# A minibinder on the strand edge of a PemK/MazF toxin

The binder covers an exposed strand edge and a neighbouring tryptophan-bearing surface on its target, a type II toxin-antitoxin system PemK/MazF family toxin from Halobacteria. Each effect reflects how a model rates a predicted interface, so structures and outcomes alike are computed, not measured.

Target sequence: MSKLSAGDVCWAQDPTEAHSQRPVVVLAHETHPFSATDCTVMCIGTSAGKYHQTTPELTEKHLDGISFGNASYLMPWALYTIPPATVLNGATKGELTQEGRTLLKKSLISLVP

Starting binder: GKISFKKEKNKKGEDVYTVTVDNITFILILSKDGKKVEIKVDGKTVTLPVKIKDLNGDKLYIIEFTYDGKTYTFLLTDDNVSLVTEDQ

Backbone model:
């Protein structure tokens, strides 16, 4: 199974359990100390407009190689370590651009006082 | 590119996804068993197999289609569409 890279944007089994599946951003897998069993991800919300005002929107400038039909938002409070096998890899994934990576870092920092 | 989509059922009970990306409209008609898709684009029709991923009891339908030198990977769920594109 190919390892996922930080910044990958993938569909996965939904760690929040709100849906059966959800898009995620991979934060760590290749460099994860337990990479054989663990992948750390941030969830993406694809429901329009229902998240907190501090929930940054992912737009086309933040994404490369993937687009979503519904408006998409980073969920920086929804960080999970999950099995890599529950994350789709290969031809179904895209990645964050540099602008997307900057937005991701800002969203993570916003959680830590 | 930005995409938009509409999902509806036809008279045969098949799900029909109308997906617009970069001023191109794809009509994807998913067979009732989800194993085949009919794609209509630019007045042409092609039938392709569908890869089904069963994620915790729900299905993600994956369709790879090359059109005008680009490969489009459509990911269809009950309420959303995502699209991966590659120029190769």
């Amino acid at each position: 199974m190919s390892k996922l890279s930080a910044g990958d944007v993938c569909w996965a089994q939904d760690p929040t359990e709100a849906h059966s599946q959800r898009p995620v951003v991979v934060l760590a897998h290749e460099t994860h100390p337990f990479s054989a069993t663990d992948c750390t991800v941030m969830c993406i919300g694809t429901s329009a407009g229902k998240y907190h005002q501090t929930t940054p929107e992912l737009t086309e400038k933040h994404l490369d190689g993937i687009s979503f039909g519904n408006a998409s938002y980073l969920m920086p409070w929804a960080l999970y370590t999950i099995p890599p096998a529950t994350v789709l890899n290969g031809a179904t994934k895209g990645e964050l651009t540099q602008e997307g990576r900057t937005l991701l870092k800002k969203s993570l920092i916003s959680l830590v006082p | 590119g930005k995409i938009s989509f509409k999902k509806e059922k036809n008279k045969k009970g098949e799900d029909v996804y109308t997906v617009t990306v970069d001023n191109i409209t794809f009509i994807l008609i998913l067979s009732k068993d989800g194993k085949k898709v009919e794609i209509k684009v630019d007045g042409k029709t092609v039938t392709l197999p569908v890869k089904i991923k069963d994620l915790n009891g729900d299905k993600l339908y994956i369709i790879e289609f090359t059109y005008d030198g680009k490969t489009y990977t459509f990911l269809l769920t009950d309420d959303n569409v995502s699209l991966v594109t590659e120029d190769q």

At the outset, the binder's ninth strand pairs with the target through backbone hydrogen bonds from V81, L83 and T85 to target G69, S67 and G65. The binder's sheet lies over target W11, and its N-terminal loop rests against target E60, S67 and F68. Below, target residues are always labelled as such, and all others belong to the binder. Each mutant is built on the running best, initially the starting binder, and compared with it.

## The pairing strand and adjoining sheet

N80F+L83M+T85I scores far below the starting binder. All three changes fall in the pairing strand, where N80 hydrogen-bonds to the backbone of target N70 and the other two positions pair with target S67 and G65. Phenylalanine has no polar group to replace the asparagine amide, which may matter, but the mutant cannot be placed reliably on the target, so its contacts are unknown.

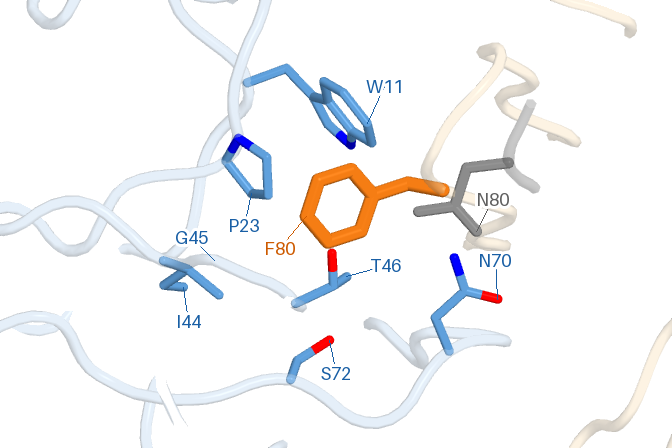
N80F is shown near target T46, N70 and S72, with the old side chain gray, the new one orange and target residues blue. Throughout, dashed lines are the polar contacts of just the one model drawn; the text counts only contacts that most of the models share.

K51E+T73V+L75F+T85W outperforms the starting binder in silico, and all four changes carry forward. W85 keeps the backbone bond to target G65 and adds packing along target G65, I66 and S67. V73 settles against target T92, which threonine only grazed. F75 stays on target W11 but leaves target T92, L55 loses target Q13, and position 51 makes no lasting contact before or after. The added nonpolar packing plausibly helps, though no single change can take the credit.

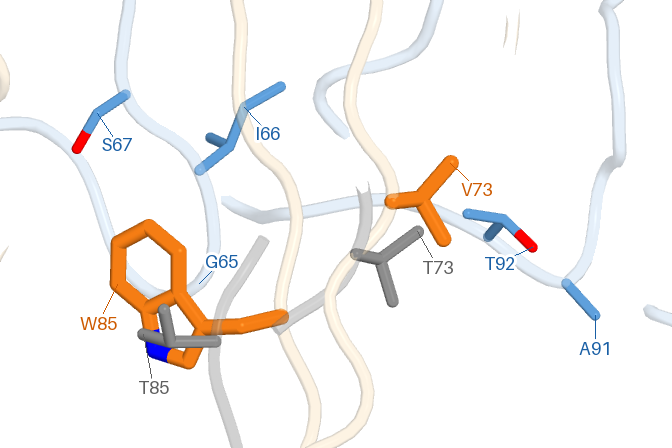
T85W and T73V are shown with target G65, I66, S67, A91 and T92.

I62T+W85L is predicted to be strongly deleterious. In the running best, I62 only brushes target L88, while W85 spreads along the target strand. Both replacements are smaller, and threonine makes the sheet more polar, but without a trustworthy model of the complex the cause stays open.

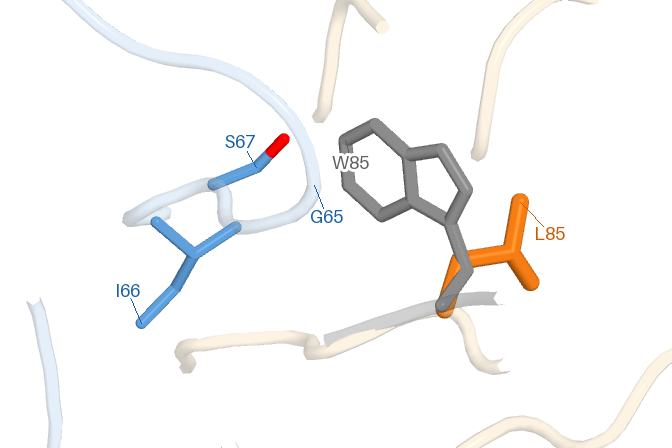
W85L is shown beside target G65, I66 and S67.

## The N-terminal loop and the sheet face

K2A+I3V is a poorer predicted binder than the running best. A2 keeps the backbone bond to target E60 but loses the lysine's packing there. Where I3 reached target S67, F68 and G69, the shorter valine meets only the serine. New contacts from D79 and N80 to target T46, and from N80 to target S72, apparently do not compensate. The pair leaves open which change is responsible.

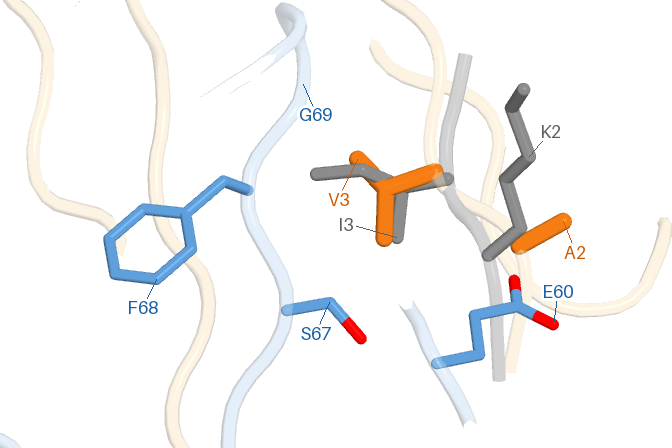
I3V and K2A are shown with target E60, S67, F68 and G69.

G1T+K53V+V81L underperforms by a wide margin in silico. G1 and V81 ordinarily bond through their backbones to target S67 and G69, and K53 lies against target Q21. No dependable arrangement emerges for the mutant. Side chains can influence even backbone bonds: threonine is less flexible than glycine, and leucine favors strands less than valine does.

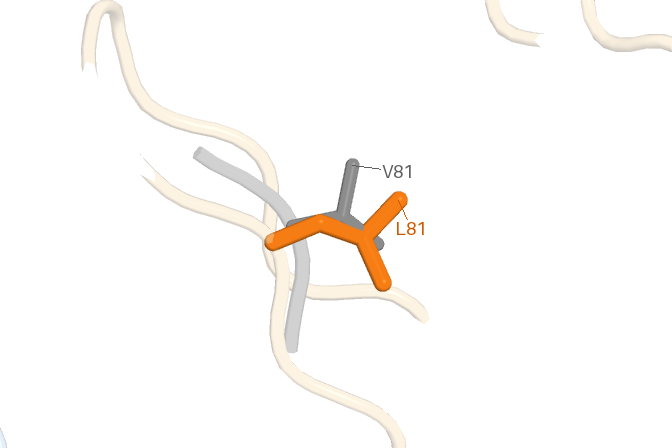
V81L is shown with no target residue near enough to draw.

K53I+D58Q+W85Q scores far below the running best. The changes affect K53 on target Q21, W85 on the strand edge, and D58, which hydrogen-bonds to target H19 and S20. Glutamine is longer than aspartate and uncharged, so it may fit that loop poorly, but the mutant's position is too uncertain to tell.

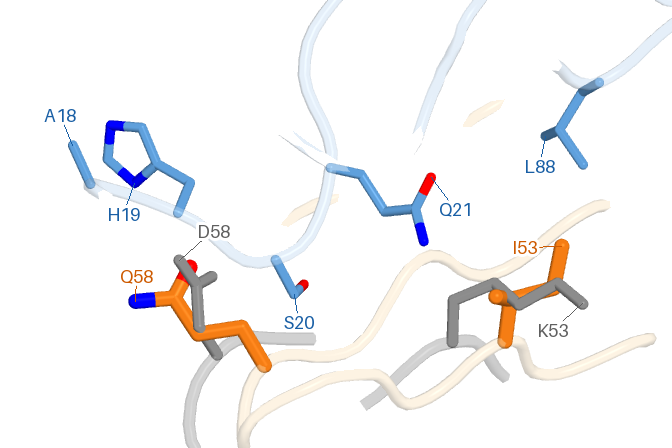
D58Q and K53I are shown near target H19, S20, Q21 and L88.

For L60F+F75T+S82A+V84L, the predicted effect is severely deleterious. L60, F75 and S82 all touch target W11 in the running best, and V84 sits among target I66, T92 and K93. Enlarging two side chains while shrinking two others may spoil the fit of this surface, although no reliable complex is available to show how.

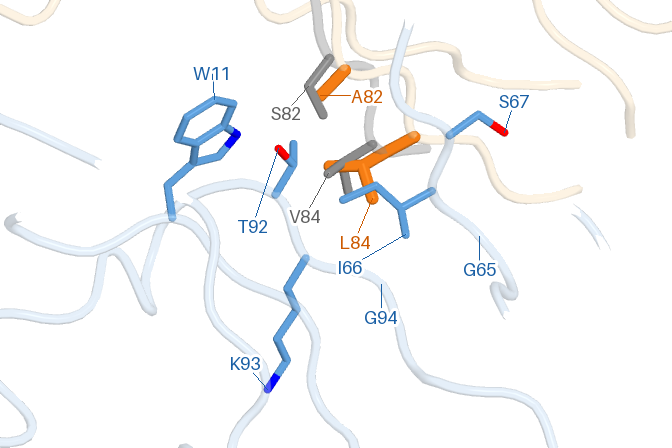
V84L and S82A are shown with target W11, I66, S67, T92 and K93.

G1N+K2N+S82R makes a much poorer predicted binder, with no well-defined placement. G1 and K2 normally hold target S67 and E60, while S82 tucks against target W11 and F68 and bonds to the backbone of target S67. A long, charged arginine probably crowds that aromatic site, though the terminal changes may contribute.

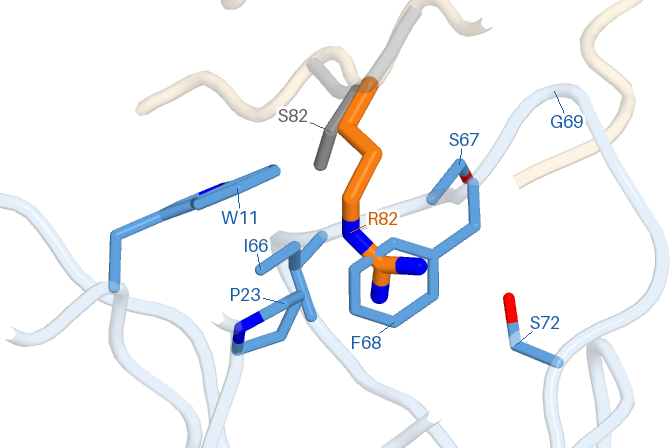
S82R is overlaid on the running best's pose, near target W11, S67 and F68.

K2S+K53W+F75M+W85Q falls far below the running best in silico. It replaces the lysines lying against target E60 and Q21, along with the aromatic rings on target W11 and the strand edge. Lost packing or the new bulk at position 53 could be to blame, but the prediction does not resolve the new contacts.

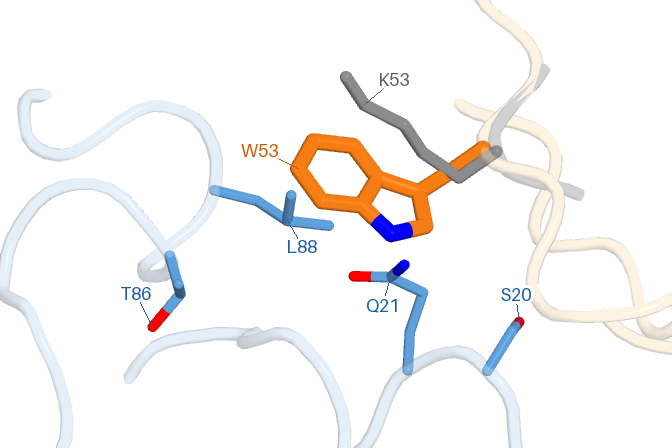
K53W is overlaid on the running best's pose, near target S20, Q21 and L88.

K2R+K53R+D79S is predicted to be deleterious. R53 still meets target Q21, and S79 preserves the backbone bond to target N70. R2 continues to touch target E60 but no longer makes the backbone bond to it. That loss is a possible cause, and it shows that conserving charge need not conserve geometry.

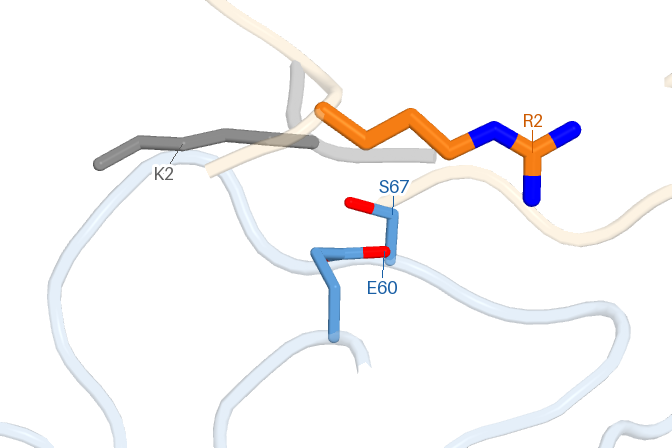
K2R is shown beside target E60 and S67.

## The middle of the pairing strand and its flanks

D54E+S82A+V84S scores above the running best and replaces it. A82 retains the packing on target W11 and F68 while giving up serine's bond to the backbone of target S67. S84 keeps target I66 but lets go of target T92 and K93, and position 54 only skims target S20 either way. These contacts do not explain the gain. S82A also appeared in a mutant that scored far lower, so a poor combination does not condemn each of its members.

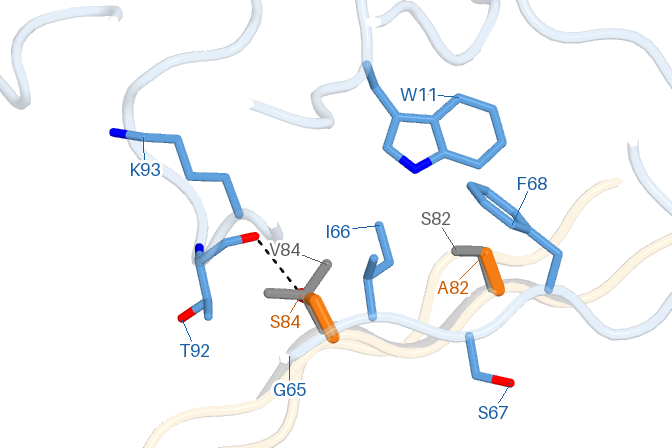
V84S and S82A are shown with target W11, I66, F68, T92 and K93.

G1R+D58N+F75M+W85H is a far poorer predicted binder. R1 maintains the backbone bond to target S67, but N58 loses target H19 and keeps only part of aspartate's bonding to target S20. M75 contacts target I66 and T92 instead of target W11, and H85 pairs with target G65 without tryptophan's packing. Nearby, K53 and L60 lose target Q21, L55 shifts from target S20 to target Q21 and L88, and N56 meets target S20. Together this suggests a sheet seated less favorably.

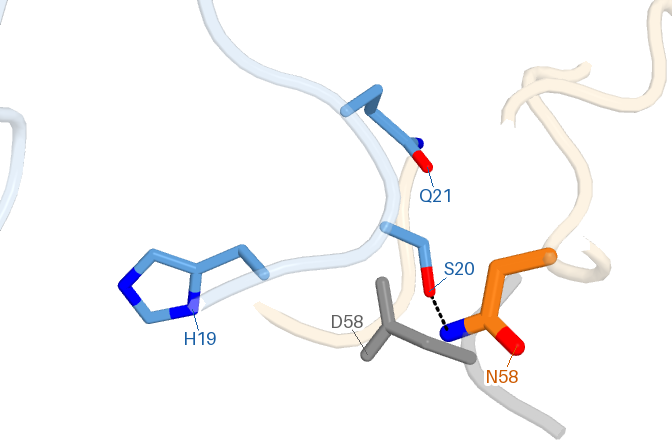
D58N is shown with target H19, S20 and Q21.

A82S+S84V+W85T is predicted to be roughly neutral, and the running best stays. S82 touches target W11 and F68 as alanine did, and V84 regains target T92 and K93. T85 keeps the backbone bond to target G65 but loses the packing around it. Gains and losses may cancel; in any case, tryptophan is dispensable in this combination.

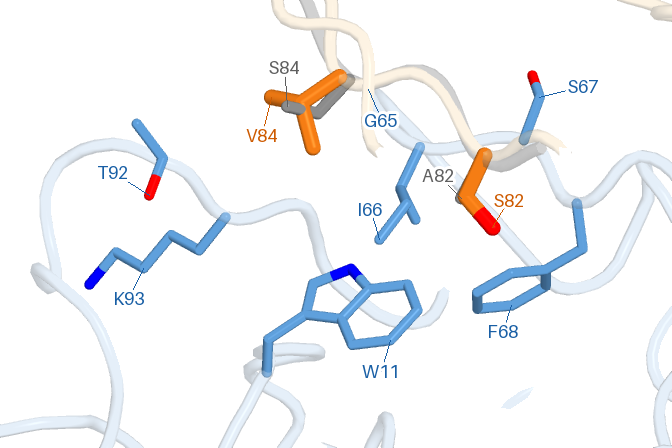
S84V and A82S are shown near target W11, I66, F68, T92 and K93.

L55K+N80D is predicted to be beneficial, and both changes are kept. K55 lies against target S20, as leucine did, and D80 reproduces asparagine's packing and hydrogen bonds with target N70. The contacts therefore offer no clear explanation. A carboxylate might accept those bonds more strongly, or lysine might suit the polar surroundings better.

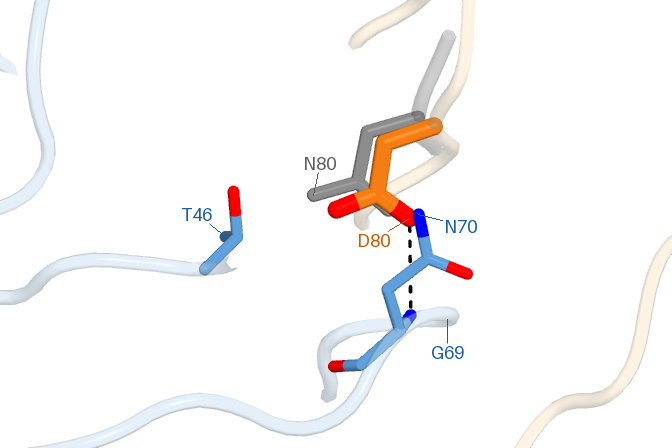
N80D is shown with target T46, G69 and N70.

## The aromatic patch and the surrounding rim

I3V+K12N+K53F+S84A underperforms the running best in silico. V3 loses target G69 while holding target S67 and F68. F53 stays on target Q21 and adds target L88, but gives up a backbone bond to target S20. A84 keeps target I66 and picks up target T92 as F75 loses it, and position 12 has no stable contact in either form. The lost hydrogen bond may outweigh the new packing, but no change is isolated.

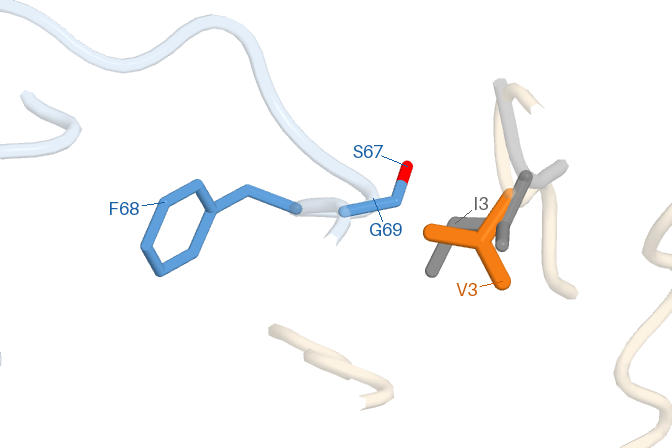
I3V is shown against target S67, F68 and G69.

I3L+F75W+L83E scores much lower than the running best and yields no credible docked structure. Beforehand, I3 lies along target S67 to G69, F75 touches target W11 and T92, and L83 pairs with target S67. Tryptophan may be too large for its site, and glutamate may unsettle the pairing strand.

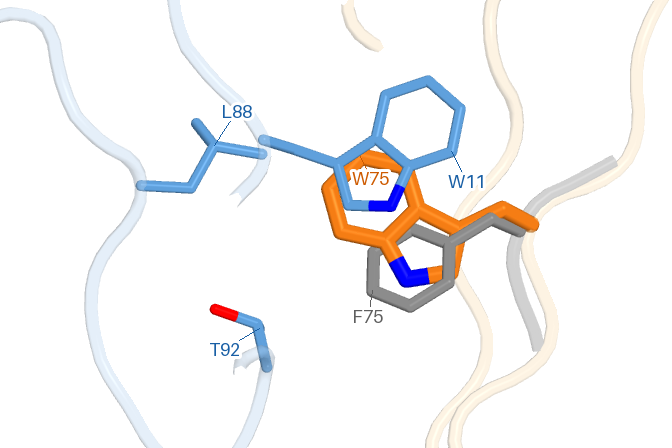
F75W is shown among target W11, L88 and T92.

I3V+K59Y+V73E is a better predicted binder and becomes the running best. E73 trades valine's packing on target A91 and T92 for packing and a salt bridge with target K93. V3 again loses target G69, but K2 now bonds to that residue's backbone. Y59 makes no lasting contact where lysine grazed target S20. Elsewhere, F75 moves from target T92 to target K93, I62 gains target L88, and S84 leaves target I66. Charge pairing is an attractive explanation, although V73E is not tested alone.

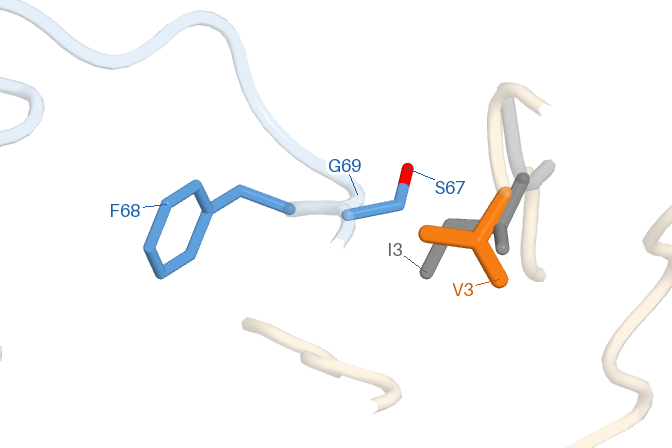
I3V is shown alongside target S67, F68 and G69.

D58E+E73I+W85V is predicted to be highly deleterious. E58 holds target H19 but loses target S20, perhaps because the longer side chain misplaces the carboxylate. I73 cannot form the salt bridge and scarcely reaches target K93, while V85 retains only the backbone bond to target G65. The N-terminal loop also loses bonds, from K2 to target F68 and G69 and from V3 to target S67, so the cost is probably shared across the interface.

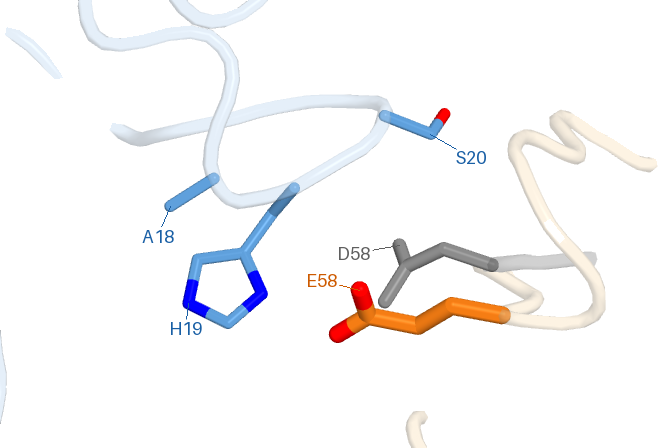
D58E is shown with target A18, H19 and S20.

## The interface as a whole

The overall best is the design produced by I3V+K59Y+V73E. It differs from the start by I3V+K51E+D54E+L55K+K59Y+T73E+L75F+N80D+S82A+V84S+T85W, and is a far better predicted binder with a confidently modelled interface.

Final binder: GKVSFKKEKNKKGEDVYTVTVDNITFILILSKDGKKVEIKVDGKTVTLPVEIKEKNGDYLYIIEFTYDGKTYEFFLTDDDVALSWEDQ

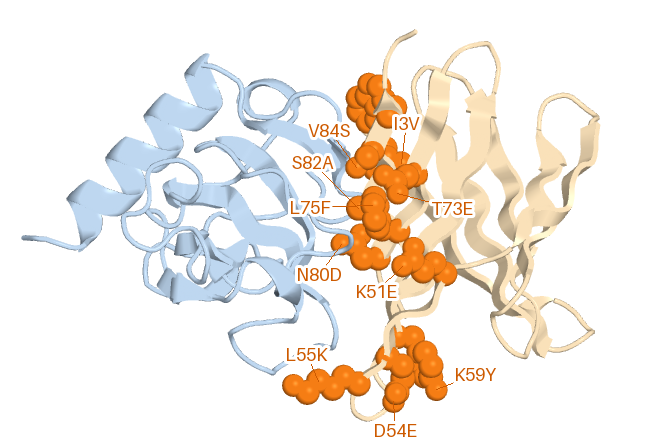
The whole final complex shows the target in pale blue and the binder in pale orange, with side chains that differ from the start as orange spheres.

The predictions favor a binder whose backbone at 81, 83 and 85 pairs with target G69, S67 and G65. Valine and leucine serve at 81 and 83. Tryptophan at 85 adds packing, although threonine is tolerated alongside S82 and V84. Over target W11, the favored set is leucine at 60, phenylalanine at 75 and a small alanine or serine at 82.

Around that centre, the predictions favor polar partners: aspartate at 58 for target H19 and S20, aspartate at 80 for target N70, and glutamate at 73 for target K93, whose backbone also bonds to S84 in the final design. They also favor keeping lysine at 2 and 53, against target E60 and Q21, and valine or isoleucine at 3 beside target S67 and F68.

The predictions disfavor combinations that put bulk at 82, replace F75, lengthen or neutralize D58, or remove the charge facing target K93. Because every mutant combines several changes, these preferences are inferences about positions in context, and each may shift with its neighbours.